Researcher: The target is a bacterial DUF3885 domain-containing protein.

Target sequence: MAAELVFHEKRYFTDNSFQEVKIWKVAKSKDKPHGFKYSFAYIVNNERVICYDNAEGKGDHRHYRDEEYSYNYQNFGKLWKDFKSDIERFREGRL

Starting antibody Fv, numbered sequentially along each chain: VH: QITLKESGPTLVKPTQTLTLTCTVSGFIASNQVLHWIRQPPGKALEWLGVIDIDDAKDYNAAFMSRLTITKDNSKNQVVLTMNNMDPVDTATYYCARLAGQLEALDYWGQGTLVTVSS VL: DIQMTQSPSSLSASVGDRVTITCKASQDIYKFLAWYQQKPGKAPKLLIYDASYRFTGVPDRFSGSGYGTDFTFTISSLQPEDIATYFCQQSASDSWTFGQGTKLEIK

Computed backbone of the complex, before any changes:
């Protein structure tokens, strides 16, 4: 089954930083047991500062700048909240 | 053109189960986040619940014991089921679409008034 | 649940007036607040999201501000078509709540 892009949105903040969210439906696999591929990214000055994705066969993971962490995916609602929390903490100087 | 339309019974007797259907056009329901909201006559909006792209659901705690939200992808629909209706449940019922990343609802159906009465 | 309390519950103003409506949350919601306009017999329309951003197509006379628990919605120069009830809505918690509404009338 080919990957099907089902969600793609981009939102700019007033300082021209932006967030971009992409979600694809994919065949369930060991790498993607929930059947979705996703990319949730926050970009500042052309740098992906915060990213949640499951590309490249690494499973679900989270990036902060050069640091990579495993991520325990539950559902998109929680993923969205975790992503939004990271963005707000960064913008407040707490990340 | 994006539209949402609620359909179902306009009169329900106490204790009966309400089933409302939200039929959408201009987008695929399974690719979007959809909410149900109601408004008792002359009163504030009450959030009922949400169904996400991955079929994850959240419900207002006040209604969760008798509320179910599902998707019927073959008909491009989202369905609200509410058990044990009572006259206080008389309200206009809306379905609405999450405005992507905005945590706000950009497209609403016209609403359907459901009266719960003997 | 997070309670959203609006003030005033109703107000009357003249065309061209500056109108201010407030919304207070029972706990910190950061800036996760939206404002809606609802005309009689119609569904709400989104005006403001994340406390201060205008939704697409919303006229410049509508604005919002606030952070934490205290939020303000302003119409800078009231127009005749602005007769409606205005609601705030929080999205900070998993269970969304709306303010009780402010009915705006024109003298």
């Amino acid at each position: 089954m080919a990957a099907e892009l089902v969600f793609h949105e981009k939102r700019y903040f007033t300082d021209n930083s932006f967030q971009e969210v992409k979600i694809w439906k994919v065949a369930k696999s060991k790498d993607k047991p929930h059947g979705f591929k996703y990319s949730f990214a926050y970009i500042v000055n052309n740098e992906r500062v915060i990213c949640y994705d499951n590309a490249e066969g690494k499973g679900d993971h989270r990036h902060y700048r050069d640091e990579e962490y495993s991520y325990n995916y539950q559902n998109f609602g929680k993923l969205w909240k975790d992503f939004k929390s990271d963005i707000e903490r960064f913008r407040e100087g707490r990340l | 053109q994006i539209t949402l339309k609620e359909s179902g019974p306009t009169l329900v007797k106490p204790t009966q189960t309400l089933t409302l259907t939200c039929t959408v056009s201009g987008f695929i329901a399974s690719n979007q986040v959809l909410h149900w909201i109601r408004q008792p006559p002359g009163k504030a909006l009450e959030w009922l619940g949400v169904i996400d792209i991955d079929d994850a659901k959240d419900y207002n705690a006040a209604f969760m014991s008798r509320l179910t939200i599902t998707k019927d992808n073959s008909k491009n629909q989202v369905v609200l089921t509410m058990n044990n209706m009572d006259p206080v449940d008389t309200a206009t019922y809306y379905c609405a679409r999450l405005a992507g990343q905005l945590e706000a609802l950009d497209y609403w159906g016209q609403g359907t008034l459901v009266t719960v009465s003997s | 649940d997070i309670q959203m309390t609006q003030s005033p519950s109703s107000l009357s103003a003249s065309v061209g007036d500056r109108v201010t409506i407030t919304c207070k949350a029972s706990q910190d919601i950061y800036k996760f607040l939206a404002w809606y306009q609802q005309k009689p017999g119609k569904a709400p329309k989104l005006l403001i999201y994340d406390a201060s951003y205008r939704f697409t197509g919303v006229p410049d006379r509508f604005s919002g501000s606030g952070y934490g628990t205290d939020f303000t919605f302003t119409i800078s120069s009231l127009q005749p078509e602005d007769i409606a009830t205005y609601f705030c809505q929080q999205s900070a918690s998993d269970s969304w709540t709306f303010g009780q509404g402010t009915k705006l009338e024109i003298k």

Every structure and binding outcome here is computed rather than measured.

For the first step, label the VH N31W variant as a predicted gain, loss or neutral for binding.

Modeller: A large predicted loss. VH N31, in CDR-H1, rests against the target's V6, and with tryptophan there the antibody has no reliably modelled placement. The indole may be too bulky for this spot, though there are no trustworthy new contacts to confirm that.

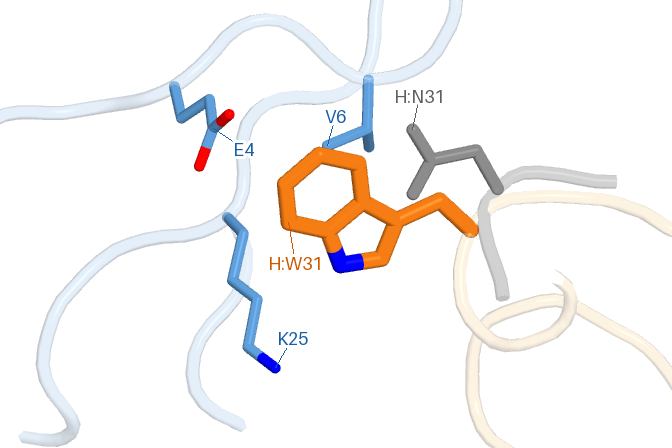
VH N31W, with the old side chain in gray, the new one in orange, and target residues E4, V6 and K25 in blue. Dashes in these pictures mark polar contacts in a single prediction; some don't hold up in repeat predictions, and the text doesn't count them.

Researcher: Say whether VH I53L is expected to hurt or help binding.

Modeller: It is expected to hurt badly. VH I53, in CDR-H2, lies against the target's F7 and F76, whereas the leucine variant finds no convincing binding position. Both side chains are hydrophobic and of the same size, so I infer that the position of the branch matters beside these rings.

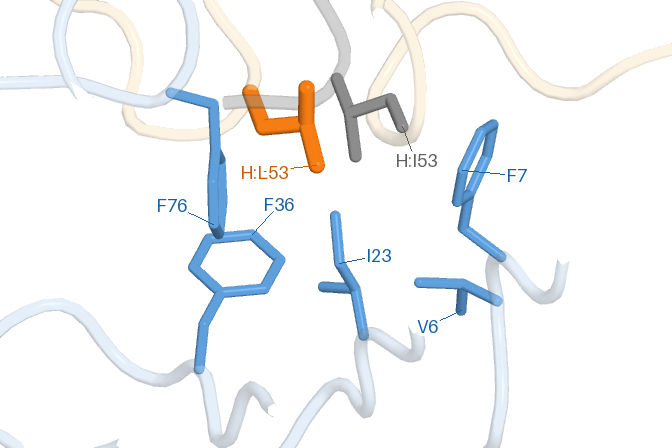
VH I53L beside target residues V6, F7, I23, F36 and F76.

Researcher: What's the verdict on VH L102P?

Modeller: Unfavourable, with much weaker predicted binding. VH L102, in CDR-H3, leans on the target's R11; with proline, the arrangement of the complex becomes uncertain. Proline shortens the side chain's reach, removes the backbone NH and restricts the loop's shape, any of which could be responsible.

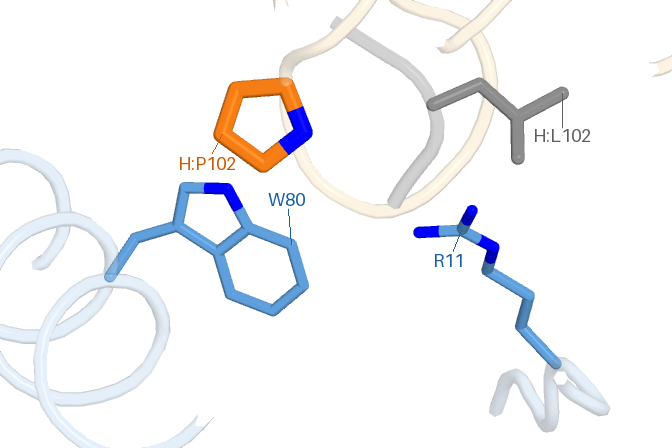
VH L102P laid onto the earlier design's pose, with target residues R11 and W80.

Researcher: Characterise the binding outcome of VL Y49D.

Modeller: Impaired binding is predicted. This framework tyrosine only grazes the target's R11, while aspartate forms a salt bridge with it. VL Y53 also gains contact with R11, and the VH Q101 backbone gains a hydrogen bond to target K84. However, VL Y30 loses its hydrogen bond and packing with target E92, and VL F32 loses contact with target E88. Those losses along the helix may outweigh the new charge pair.

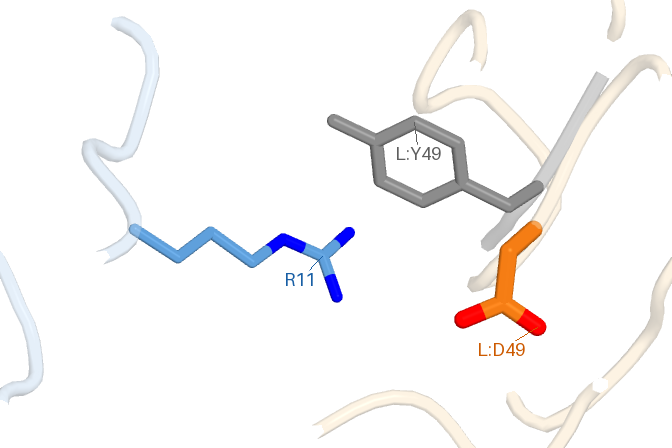
VL Y49D next to target residue R11.

Researcher: Would the VH D54I variant bind better or worse than the running best?

Modeller: Far worse, as modelled. VH D54, in CDR-H2, nestles against the target's F36, N75 and F76, and hydrogen bonds to its Y73 and the backbone of F76. The isoleucine variant cannot be placed with confidence. A hydrocarbon side chain cannot accept those hydrogen bonds, which probably explains the result despite the aromatic surroundings.

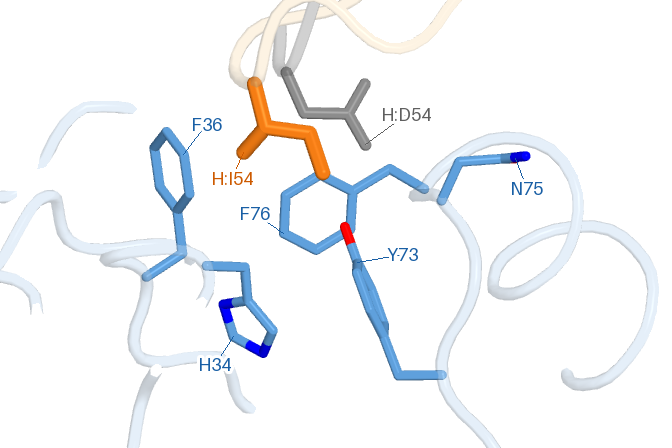
VH D54I among target residues H34, F36, Y73, N75 and F76.

Researcher: Does VH N31E represent an improvement in binding?

Modeller: No, a large predicted regression. Asparagine touches the target's V6, but glutamate leaves no dependable picture of the complex. It adds both length and negative charge, and that charge may be poorly accommodated beside a nonpolar valine.

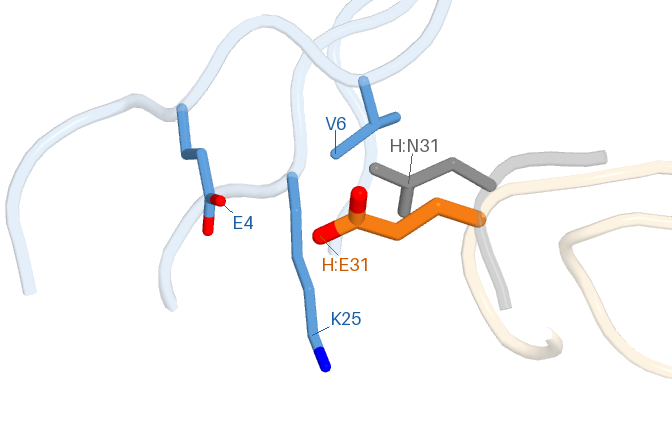
VH N31E with target residues E4, V6 and K25.

Researcher: Is VH N31V a gain, a loss or neutral?

Modeller: A large computed loss. Valine might seem a natural partner for the target's V6, which the asparagine contacts, yet the variant has no well-defined docking position. Its branching near the backbone, or the missing polar amide, may suit this part of the loop poorly.

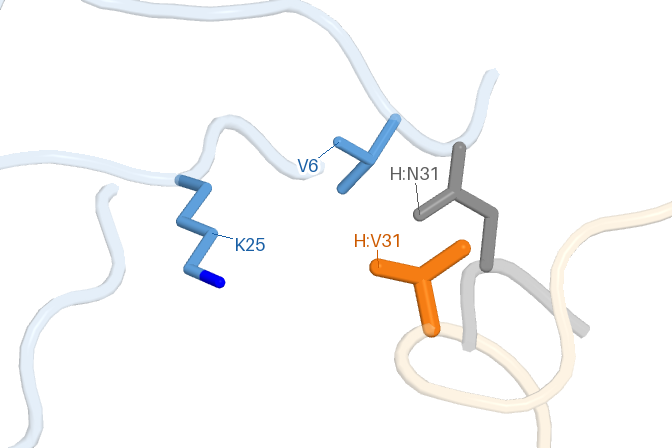
VH N31V near target residues V6 and K25.

Researcher: Does VH N31S hurt or help?

Modeller: It hurts predicted binding, though less than the earlier replacements here. The placement is again uncertain, so I cannot say whether contact with target V6 survives. Serine is small and polar, which suggests that excess bulk is not the whole problem and that the amide itself contributes.

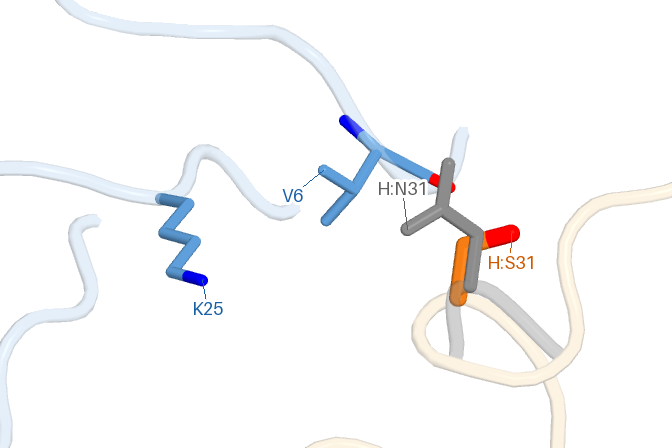
VH N31S alongside target residues V6 and K25.

Researcher: What's the verdict on VL Y49W?

Modeller: Unfavourable, with weaker binding expected. Tryptophan settles against the target's R11, which tyrosine hardly reaches. Meanwhile, VH Q101 loses its packing against target E9 and its hydrogen bonds to the E9 backbone and target Q19, and VL D50 ends up near the like-charged target E88. As with aspartate, closer contact with R11 seems to be paid for elsewhere.

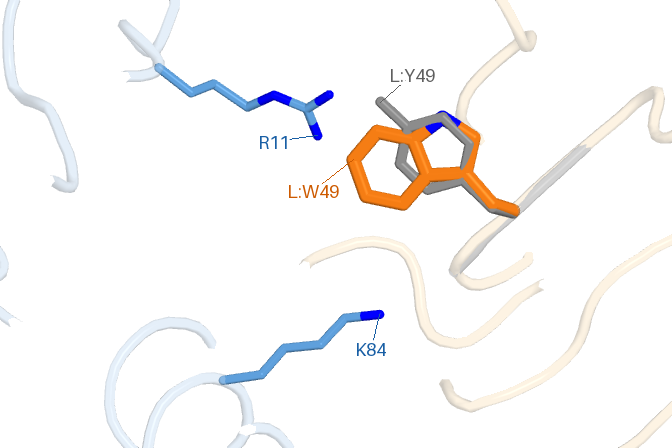
VL Y49W with target residues R11 and K84, the old binder laid onto the new pose.

Researcher: Characterise the outcome of VH G100D.

Modeller: Severely impaired binding, by prediction, so the starting design remains the running best. VH G100, in CDR-H3, just brushes the target's F7 and E9, and the aspartate variant yields no credible bound arrangement. A carboxylate would plausibly be repelled by E9 and be a poor partner for the F7 ring.

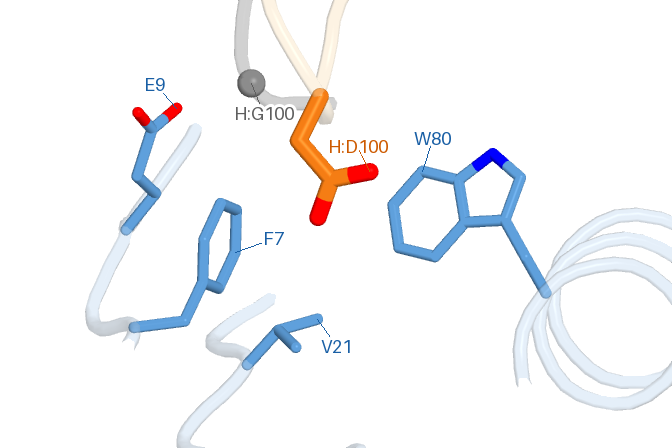
VH G100D laid onto the earlier design's pose, with target residues F7, E9, V21 and W80.

Researcher: Would VH Q101V bind better or worse than the running best?

Modeller: Far better, as predicted, and it becomes the running best. In CDR-H3, the glutamine contacts the target's E9, Q19, V21 and W80, hydrogen bonding to Q19 and the E9 backbone. Valine touches the same residues plus target R11, gives up the Q19 hydrogen bond, and bonds to E9 through its own backbone. A compact nonpolar side chain probably suits V21 and W80 better.

Elsewhere, the VH G100 backbone gains a hydrogen bond to E9, VH Q32 meets target F7, and VH E103 forms a salt bridge with target K84. VL D50 loses its bridge to K84, and VL Y30 its hydrogen bond to target E92. Better seating of CDR-H3 against the strand may more than compensate.

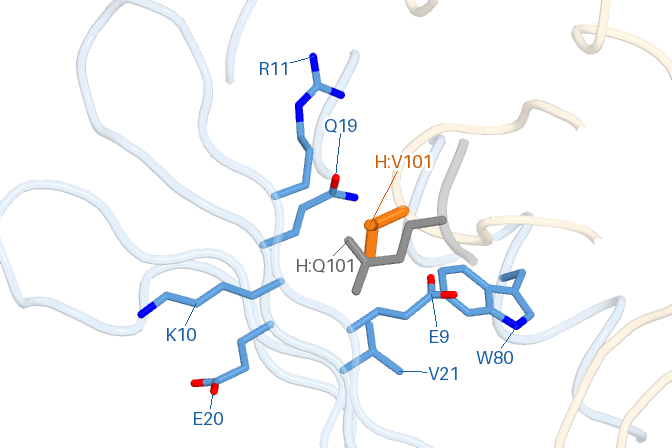
VH Q101V amid target residues including E9, R11, Q19, V21 and W80.

Researcher: With VH V101 carried forward, does VH G100L represent an improvement?

Modeller: Yes, a predicted improvement, and the running best now carries both replacements. Leucine keeps glycine's backbone hydrogen bond to the target's E9 and adds packing against its F7 and W80. VH E103 also gains a hydrogen bond and packing with W80, while VH V101 loses contact with target Q19, and VL Y49 and D50 stop packing against target R11. Leucine appears to fill an aromatic-lined space. That fits aspartate's poor showing here, although that step still had glutamine at VH 101.

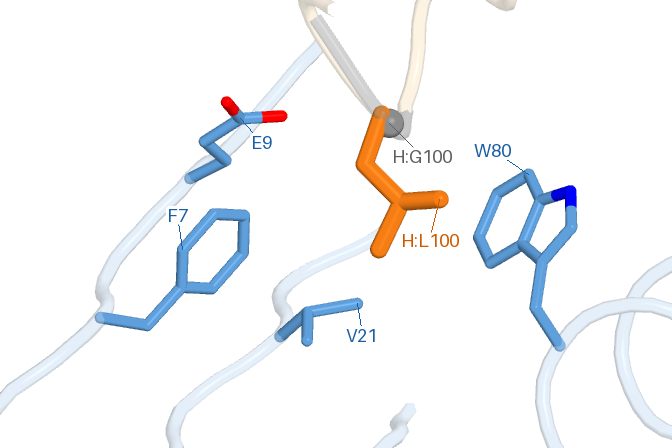
VH G100L with target residues F7, E9, V21 and W80.

Researcher: On that design, label VH I53V as gain, loss or neutral.

Modeller: Neutral in the prediction, so isoleucine stays. Valine retains contact with the target's F76 but no longer reaches F7, apparently at little cost. Valine shares isoleucine's branching next to the backbone, which leucine lacks, so that shape may be what counts. Leucine was assessed before the CDR-H3 replacements, however, so the comparison is imperfect.

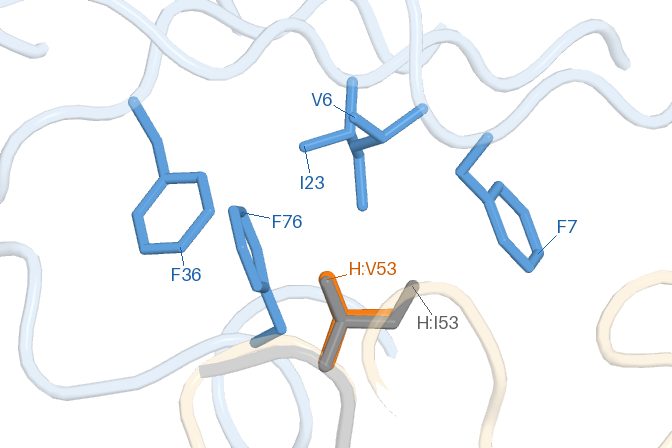
VH I53V beside target residues V6, F7, I23, F36 and F76.

Researcher: Say whether VL D94E hurts or helps.

Modeller: Neither, as computed, and it is not carried forward. VL D94, in CDR-L3, forms a salt bridge with the target's K81. The longer glutamate keeps that bridge and also lies against the lysine, but VH D58 loses its own bridge to K81. The gain and loss may roughly cancel.

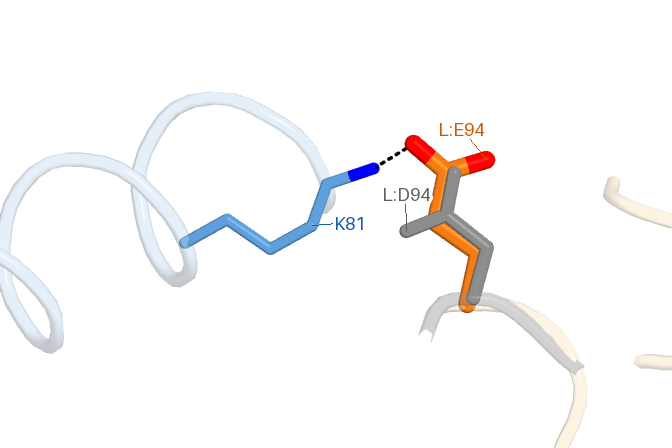
VL D94E next to target residue K81.

Researcher: What's the verdict on VH D58Y?

Modeller: Neutral. Predicted binding is essentially unchanged, and aspartate stays. This CDR-H2 position trades a salt bridge with the target's K81 for a hydrogen bond to its N75. The exchange may be affordable because VL D94 still supplies a negative partner for K81.

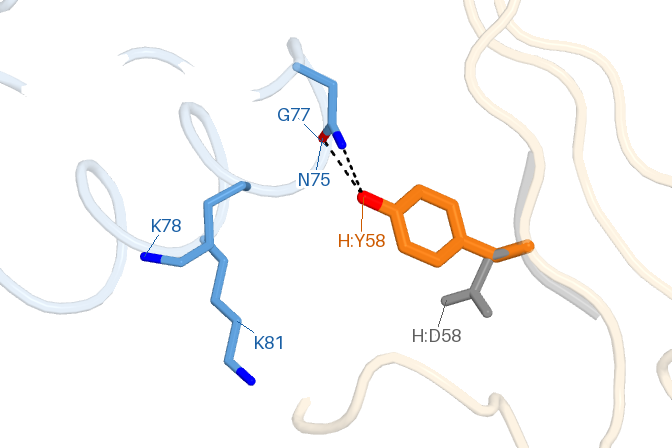
VH D58Y with target residues N75, G77, K78 and K81.

Researcher: Characterise the binding outcome of VH N31Q.

Modeller: Binding is predicted to be about the same, so the running best keeps asparagine. Both side chains rest against the target's V6. Glutamine preserves the neutral amide that tryptophan, glutamate, valine and serine lack, suggesting a preference for that group. Those were replacements in the starting design, though, and the altered CDR-H3 may also make this position more forgiving.

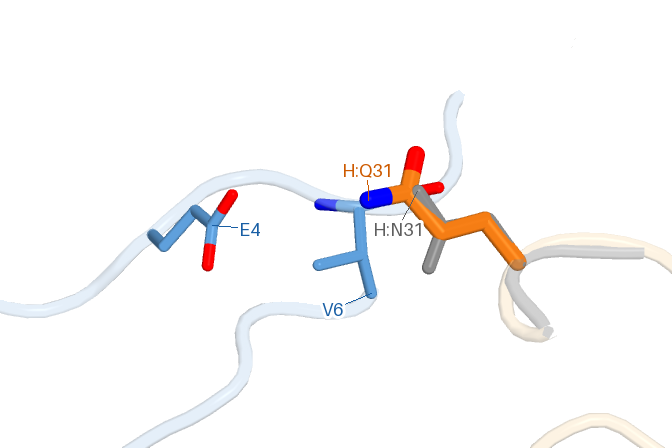
VH N31Q near target residues E4 and V6.

Researcher: Which design ranks best overall?

Modeller: The one carrying VH G100L and Q101V. Its predicted binding is far better than the starting design's, and its interface is modelled with confidence.

Its sequence: VH: QITLKESGPTLVKPTQTLTLTCTVSGFIASNQVLHWIRQPPGKALEWLGVIDIDDAKDYNAAFMSRLTITKDNSKNQVVLTMNNMDPVDTATYYCARLALVLEALDYWGQGTLVTVSS VL: DIQMTQSPSSLSASVGDRVTITCKASQDIYKFLAWYQQKPGKAPKLLIYDASYRFTGVPDRFSGSGYGTDFTFTISSLQPEDIATYFCQQSASDSWTFGQGTKLEIK

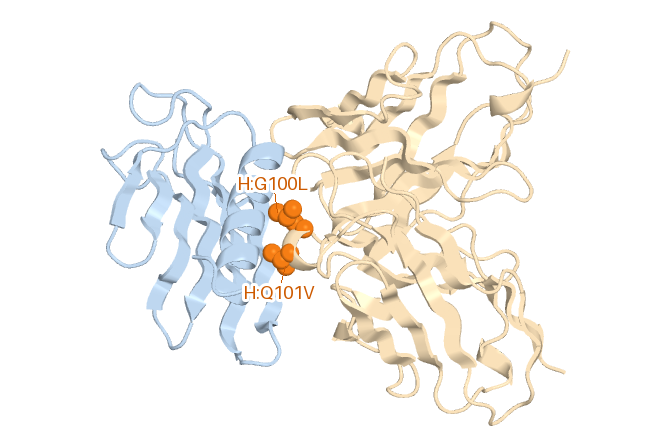
The whole final complex, with the target in pale blue, the binder in pale orange, and the VH G100L and Q101V side chains as orange spheres.

Researcher: What does this target want from a binder?

Modeller: The predictions favour a hydrophobic CDR-H3 stretch whose backbone hydrogen bonds to the target's E9. That means leucine at VH 100 against target F7 and W80, valine at VH 101 against target V21 and W80, and leucine at VH 102 along target R11. They also favour isoleucine or valine at VH 53 beside target F76, a hydrogen-bonding aspartate at VH 54, and a neutral amide at VH 31.

Around that core, the favoured design pairs acids with the target's basic residues: VH E103 with K84, VL D50 with R11, and aspartate or glutamate at VL 94 with K81. VH 58 tolerates either aspartate or tyrosine. The aromatic VL Y30, F32 and Y67 line the target's helix at K84, E88 and E92.

The predictions argue against aspartate at VH 100, proline at VH 102, leucine at VH 53, isoleucine at VH 54 and giving up the amide at VH 31. They also favour keeping tyrosine at VL 49, where closer contact with target R11 comes with losses elsewhere in the interface.